# A nanobody against a DUF3168 domain-containing protein

The target, a DUF3168 domain-containing protein from Actinomycetes: MNTAREPFAHDAVLVLDPDGDENAPGGAITVALCGSWTHEPPCPLAPHHTRVHRHGSEVVLRLLFAADPADEPRVRRLVDDVLARGWGDTPEGSRTTWQLIESGPSPVDFAEQDHAQRLTRS

The starting binder, a nanobody of 125 residues: QVQLQESGGGLVQPGGSLRLSCAASGLTSSVKYVGWFRQAPGKEREFVAMIRVKLGSTDYADSVKGRFTISRDNGKNTVYLQMDSLKPEDTAVYYCAAGVNIRLHYSDKEAYDSWGQGTQVTVSS

Computed backbone of the complex, before any changes:
Amino acid sequence: MNTAREPFAHDAVLVLDPDGDENAPGGAITVALCGSWTHEPPCPLAPHHTRVHRHGSEVVLRLLFAADPADEPRVRRLVDDVLARGWGDTPEGSRTTWQLIESGPSPVDFAEQDHAQRLTRS
Amino acid sequence: QVQLQESGGGLVQPGGSLRLSCAASGLTSSVKYVGWFRQAPGKEREFVAMIRVKLGSTDYADSVKGRFTISRDNGKNTVYLQMDSLKPEDTAVYYCAAGVNIRLHYSDKEAYDSWGQGTQVTVSS
């Protein structure tokens, strides 16, 4: 646990291949931040949670993460880099591809405050 | 800061058409999406349509699908709402709104950071 952690939010708009797994971008983020999908202890750099909303080929992704404020820029760069890469593999080896349209920071929503605080204690 | 100005409202007969404009000024490069909302007397402000600036993708409330079209002018900071086959139920003050953060729930008014003053649309026989 890192008592200095604060909650942050980061959003993205992606165009996903029609057969792609809408959860693949979130999986790619987890690998980039934590190194794997395994059930190891919470991600030491940034405990996080992703949510997606798919509307046709468009996917809106919202990342909540907890990090030491000094690490915030690093977390955001890792996220943007993996999303810009435009692909992610499942543990089974299937590849999903996408086009990153835009991404960036956003405020944590009021409705998310309890979840966001739980992430800071992970 | 982004400023928004609606225009194009008026009185029209049922089955008629109107085209609303939403002109944006100020920090327009920060705008991620533009939405139209409407508020009939005695009702809450409700979502009508949205367009994402970069992708150009759109969404519509079920009540206006197939009748209304949101679009934008690539060379100007203007978004349009073409309203065809107007019904008395479409009578309302129409507001445009701009969001500067990407949001999951763009049909919620809380997802928008700047609002116009509104333009009246009246559909009456």

Residues are numbered sequentially along each chain, with no antibody numbering scheme. The site lies mostly on the target's strands, which present nonpolar side chains (Ala12, Val13, Val15, Val60, Ile101) among charged and polar ones (Asp11, Arg51, His53, His55, Glu58, Arg62, Glu102, Ser103). A target loop adds Ser106, Pro107 and Asp109. The nanobody reaches the site mainly through CDR2 and CDR3, while its Lys32 in CDR1 starts out in a salt bridge with target Glu102.

All structures and effects here come from computer prediction, and none has been confirmed by experiment. Each step makes one swap in the incumbent, the best design so far, and is judged against it.

## CDR3 and the target loop

The first step puts lysine in place of the binder's Asn101, and the variant is predicted to lose affinity. Asn101, in CDR3, rests against target Ser106 and Pro107. With lysine the complex cannot be modelled reliably, so there are no new contacts to inspect. A plausible reading is that a compact, neutral amide fits against this stretch of loop better than a long, charged side chain. Asparagine stays.

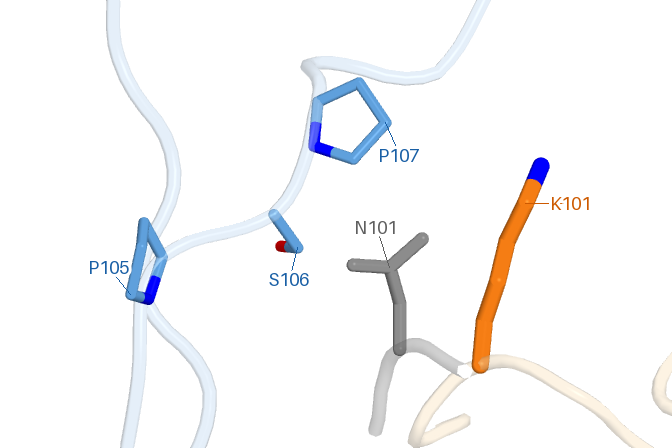
Lysine in place of binder Asn101 near target Pro105, Ser106 and Pro107, with the old side chain gray, the new one orange and target residues blue. In every panel, a dashed line is a polar contact in that particular model; only those that persist from model to model count as bonds in the text.

If glycine is put in place of the binder's Arg103, binding is expected to go down. This CDR3 arginine forms a salt bridge with target Asp109, and without it no trustworthy binding geometry emerges. Glycine removes the charge and also loosens the backbone, so either change could be responsible. The incumbent keeps its arginine.

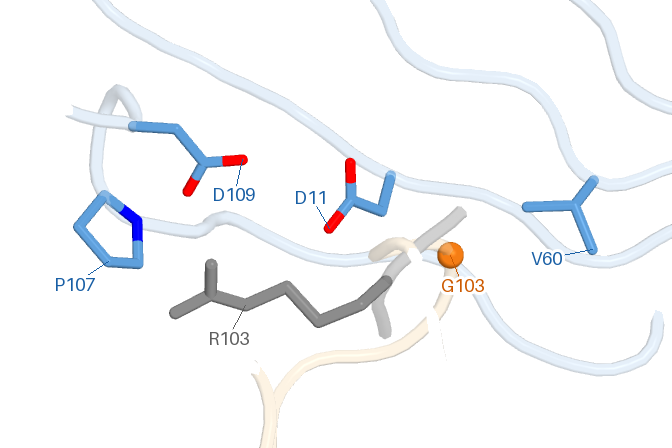
Glycine in place of binder Arg103, with target Asp11, Val60, Pro107 and Asp109.

## CDR2 beside the target's His55 and Glu58

Glutamate in place of the binder's Asp59 appears inconsequential for predicted binding. The aspartate only grazes target His55, whereas glutamate, one methylene longer, lies against the ring and makes a hydrogen bond to it. The binder's His105 also gains contact with target His53. Meanwhile, binder Asn101 leaves target Ser106 and Pro107, and binder Ile102 leaves target Ala12. Gains and losses may simply cancel, which shows why a new hydrogen bond has to be weighed with the whole interface. The swap is not carried forward.

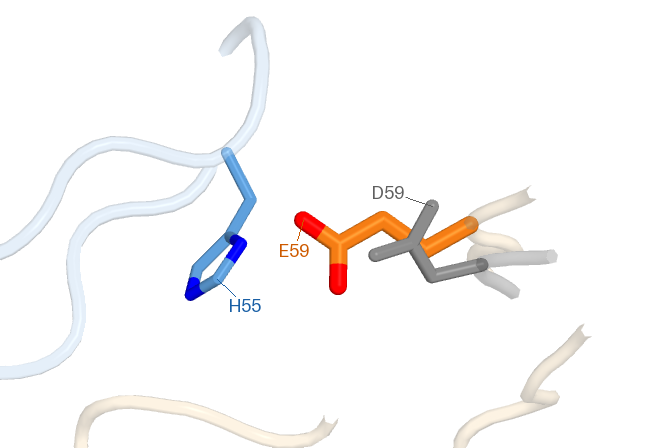
Glutamate in place of binder Asp59, beside target His55.

The variant with aspartate in place of the binder's Ser57 loses a great deal of predicted affinity. The serine hydroxyl donates a hydrogen bond to target Glu58, which also forms a salt bridge with binder Arg52. Aspartate cannot normally donate that bond and would set one carboxylate beside another. Repulsion is a likely explanation, though the variant's placement is too uncertain to show it. Serine remains.

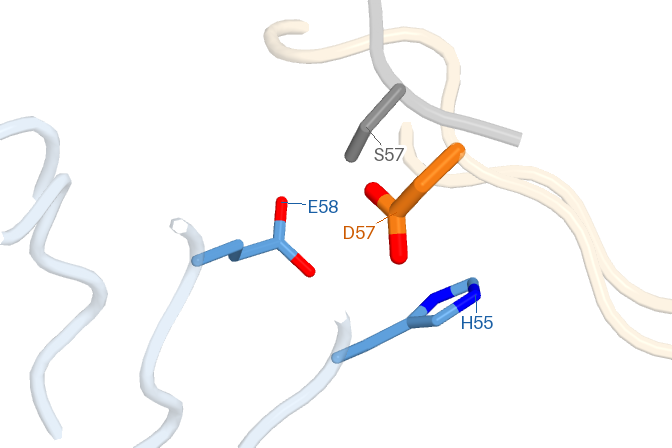
Aspartate in place of binder Ser57, with target His55 and Glu58.

## The face of the strands

If lysine goes in place of the binder's Ile102, computed binding falls steeply. This CDR3 isoleucine nestles among target Asp11, Ala12, Val13, Glu102 and Ser103, and the lysine variant finds no convincing way to sit on the target. The nearby acids might seem to invite a positive charge, but a residue can touch an acid without needing to pair with it. The spot probably depends on the shape and nonpolar surface of isoleucine, which is retained.

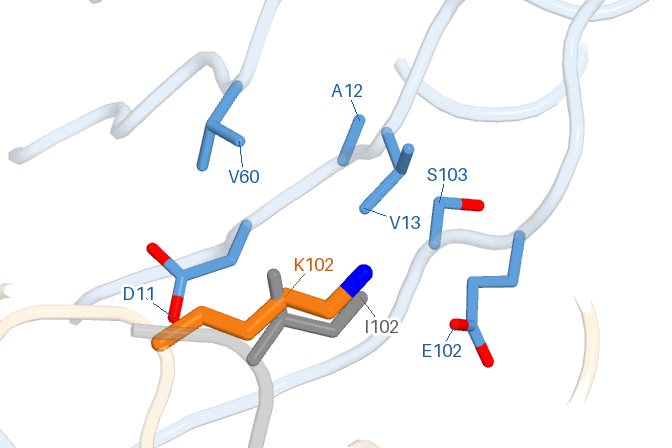
Lysine in place of binder Ile102, with the variant laid onto the incumbent's pose among target Asp11, Ala12, Val13, Val60, Glu102 and Ser103.

Glutamate in place of the binder's Leu55 appears highly detrimental to predicted binding. From CDR2, the leucine covers target Val15 and Ile101 and lies alongside target Glu58. The variant yields no dependable complex. Glutamate would bring a charge onto a nonpolar patch and close to another acid, both likely to be costly. The incumbent is unchanged.

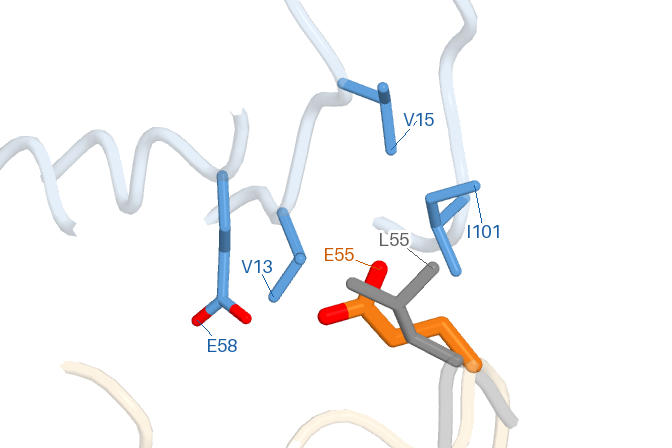
Glutamate in place of binder Leu55, with the variant overlaid on the incumbent's pose near target Val13, Val15, Glu58 and Ile101.

## Around the target's His53, Glu58 and Asp109

With glutamate in place of His105, the binder is predicted to gain affinity. The CDR3 histidine has no consistent partner on the target, and the glutamate only brushes target His53. So light a contact does not explain the gain, although an acid may suit a neighbourhood that includes target Arg51 and Arg62. The Glu105 design becomes the incumbent.

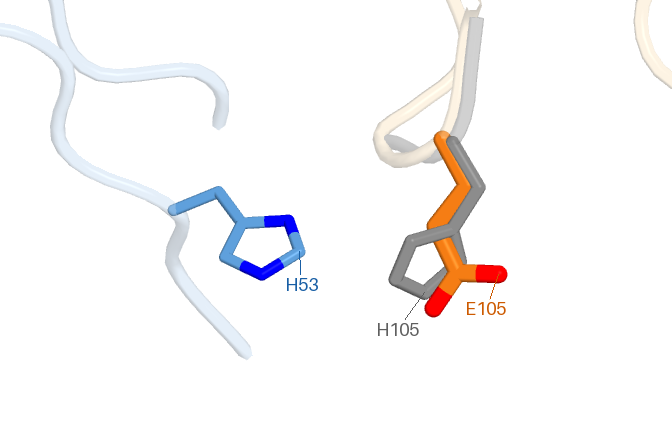
Glutamate in place of binder His105, beside target His53.

If tryptophan is put in place of the binder's Ser57, binding is expected to drop sharply. The hydroxyl that bonds to target Glu58 gives way to a bulky double ring, and the prediction no longer settles on an arrangement. Since both an acid and a large aromatic fare badly here, the position probably calls for a small hydrogen-bond donor. Serine again stays.

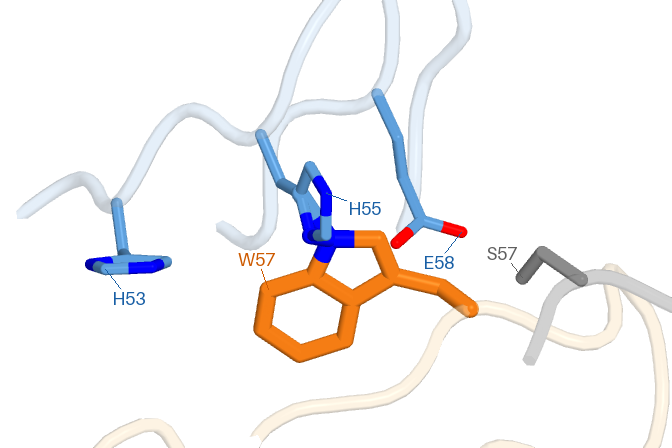
Tryptophan in place of binder Ser57, with target His53, His55 and Glu58.

Leucine in place of the binder's Ala111 appears beneficial to predicted binding. The alanine, in CDR3, makes no lasting contact with the target, and leucine just reaches target Asp109. Elsewhere, binder Arg52 loses some close contact with target Glu58, and binder Ile102 draws away from target Val13. These changes do not account for the improvement; the larger side chain may help to support the shape of CDR3. Leu111 joins Glu105 in the incumbent.

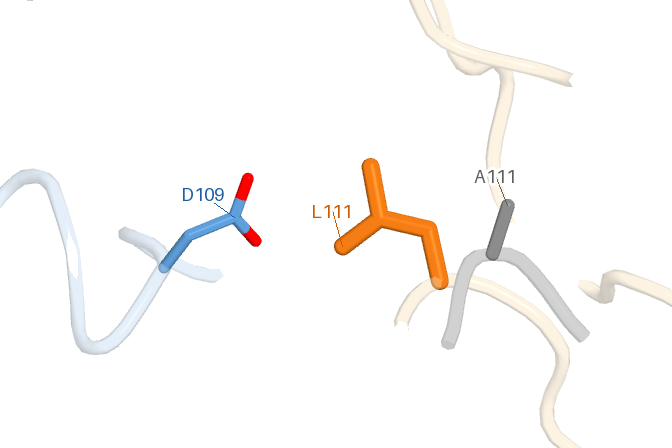
Leucine in place of binder Ala111, beside target Asp109.

The variant with phenylalanine in place of the binder's Glu105 loses much of its modelled affinity. In the current incumbent, the glutamate forms a salt bridge with target Arg51, despite also lying near the like charge of target Asp109. Phenylalanine gives up the bridge and makes only glancing contact with target His53. Glutamate has now outperformed both histidine and phenylalanine, which suggests that this position prefers a negative charge to a ring. It is kept.

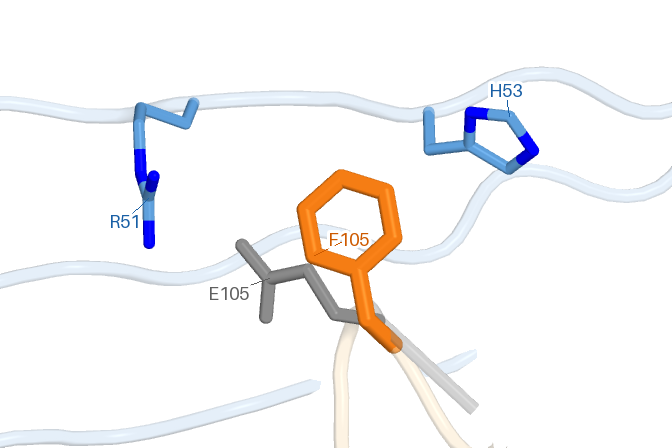
Phenylalanine in place of binder Glu105, with target Arg51 and His53.

## From the target's Asp11 and Val15 to Pro107

If valine is put in place of the binder's Ile102, predicted binding goes down a long way. The isoleucine at this point contacts target Asp11, Ala12, Glu102 and Ser103. Valine is also nonpolar and branched, and is only one carbon smaller, yet the variant cannot be positioned with any certainty. Taken with the lysine result, this suggests that the spot needs the exact shape and reach of isoleucine as well as its nonpolar character. Ile102 stays.

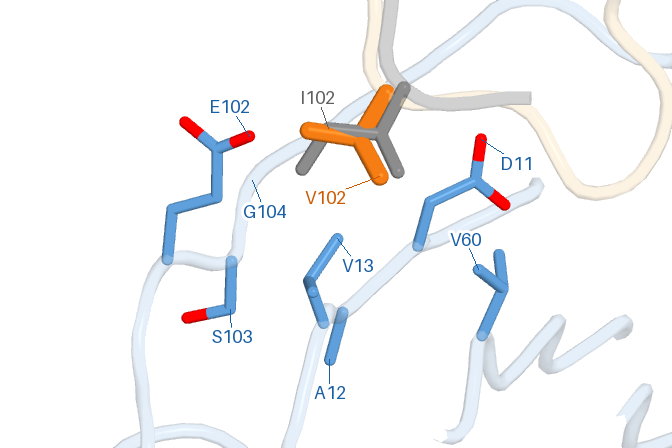
Valine in place of binder Ile102, with target Asp11, Ala12, Val13, Val60, Glu102, Ser103 and Gly104.

Isoleucine in place of the binder's Asn101 appears strongly detrimental to computed binding. Asparagine still lies against target Ser106 and Pro107, while the isoleucine variant gives no credible complex. Neither a long cation nor a branched hydrophobe can stand in for it. Its small polar amide may fit the target loop or help CDR3 hold its conformation, and these results cannot separate the two. The swap is dropped.

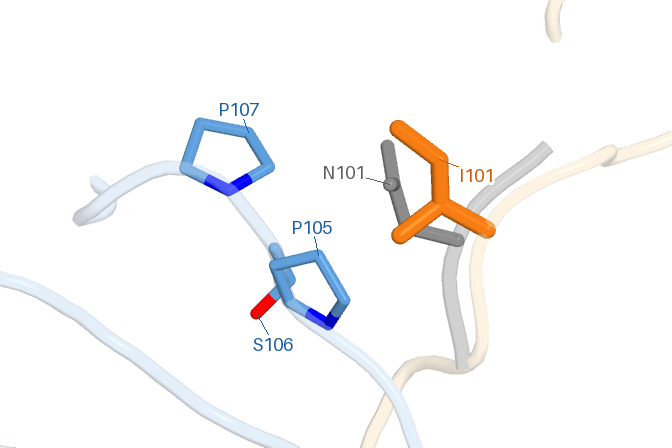
Isoleucine in place of binder Asn101, with target Pro105, Ser106 and Pro107.

With tyrosine in place of Leu55, the binder is predicted to lose affinity heavily. Tyrosine still covers target Val15 and Ile101 but lacks the leucine's contact with target Glu58. CDR3 shifts as well: binder Ile102 regains target Val13, binder Tyr106 settles against target His55, binder Leu104 leaves target His53, and binder Glu105 moves away from target Asp109. These mixed changes do not clearly explain so large a loss. Together with the glutamate result, they suggest a patch best fitted by a medium-sized aliphatic side chain, and leucine is retained.

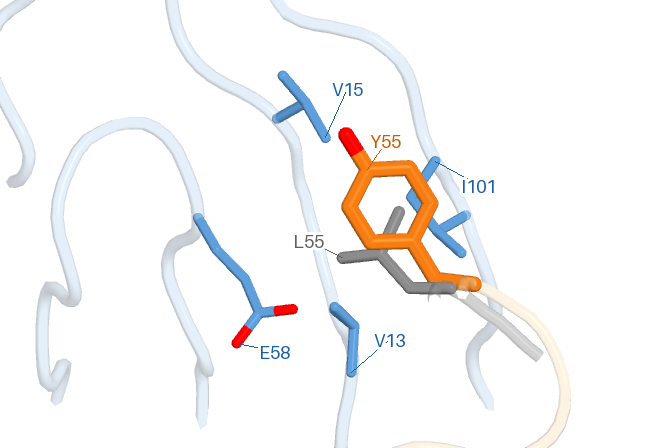
Tyrosine in place of binder Leu55, with target Val13, Val15, Glu58 and Ile101.

## CDR3 over the target's His53, His55 and Val60

If phenylalanine is put in place of the binder's Leu104, binding is expected to go up greatly. In the incumbent, leucine touches target Arg51, Val52, His53, Val60 and Arg62. Phenylalanine concentrates on His53 and Val60, and its flat ring may fit more closely against the histidine and the valine. The neighbouring binder Glu105 loses both its salt bridge with target Arg51 and its unfavourable proximity to target Asp109, so that bridge is evidently not essential in this variant. A narrower set of contacts can make a better design. Phe104 is carried forward.

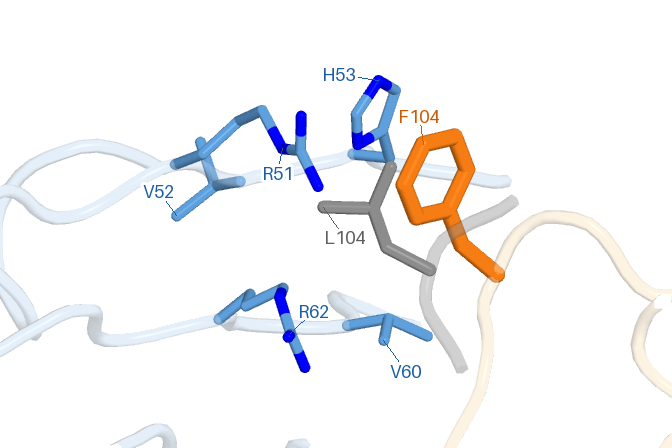
Phenylalanine in place of binder Leu104, with target Arg51, Val52, His53, Val60 and Arg62.

Asparagine in place of the binder's Tyr106 appears very detrimental to predicted binding. The tyrosine only skims target His55, and asparagine has no regular target contact. Binder Ile102 loses target Ala12, while binder Lys32 regains its salt bridge with target Glu102, binder Arg103 meets target Pro107, and binder Phe104 meets target Arg51. The contacts offer little reason for such a drop, so the ring may matter chiefly as a support for CDR3. Tyrosine stays.

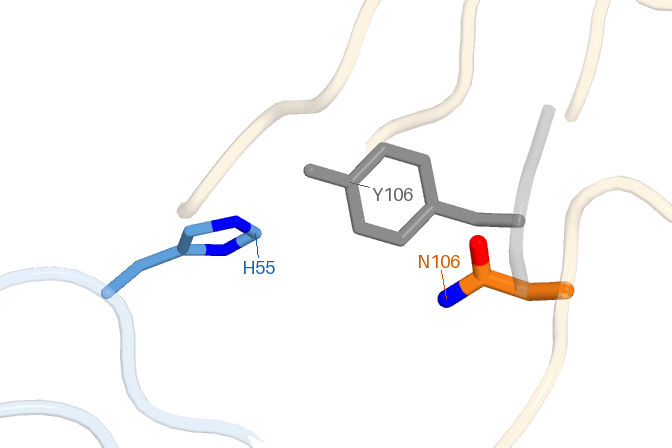
Asparagine in place of binder Tyr106, beside target His55.

## What this target wants from a binder

The best design overall carries phenylalanine in place of Leu104, glutamate in place of His105 and leucine in place of Ala111. Its interface is modelled with confidence, and it is predicted to bind far better than the starting nanobody.

Its sequence: QVQLQESGGGLVQPGGSLRLSCAASGLTSSVKYVGWFRQAPGKEREFVAMIRVKLGSTDYADSVKGRFTISRDNGKNTVYLQMDSLKPEDTAVYYCAAGVNIRFEYSDKELYDSWGQGTQVTVSS

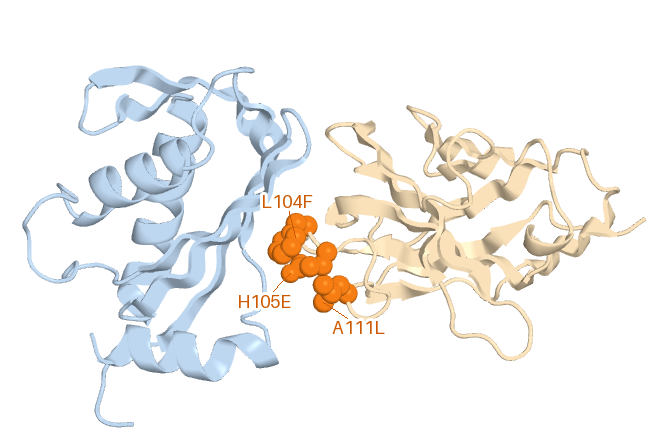
The whole final complex, with the target pale blue, the binder pale orange and the side chains that differ from the start as orange spheres.

In the binder's CDR2, the predictions favor leucine at 55 over target Val15 and Ile101, and a small hydrogen-bond donor at 57, serine, facing target Glu58. Binder Arg52 pairs with the same glutamate and binder Lys54 lies against target Ile101 and Glu102, though neither was varied. Binder position 59 accepts either acid beside target His55.

In the binder's CDR3, they favor asparagine at 101 against target Ser106, isoleucine at 102 among target Asp11, Ala12, Glu102 and Ser103, arginine at 103 paired with target Asp109, and phenylalanine at 104 on target His53 and Val60. Glu105, Tyr106 and Leu111 are also preferred, although they make little direct contact in the final complex.

The predictions argue against acids or large rings at binder positions 55 and 57, lysine or isoleucine at 101, and lysine or even valine at 102. They likewise disfavor removing the side chain at 103, phenylalanine at 105, and trading the ring at 106 for a small amide.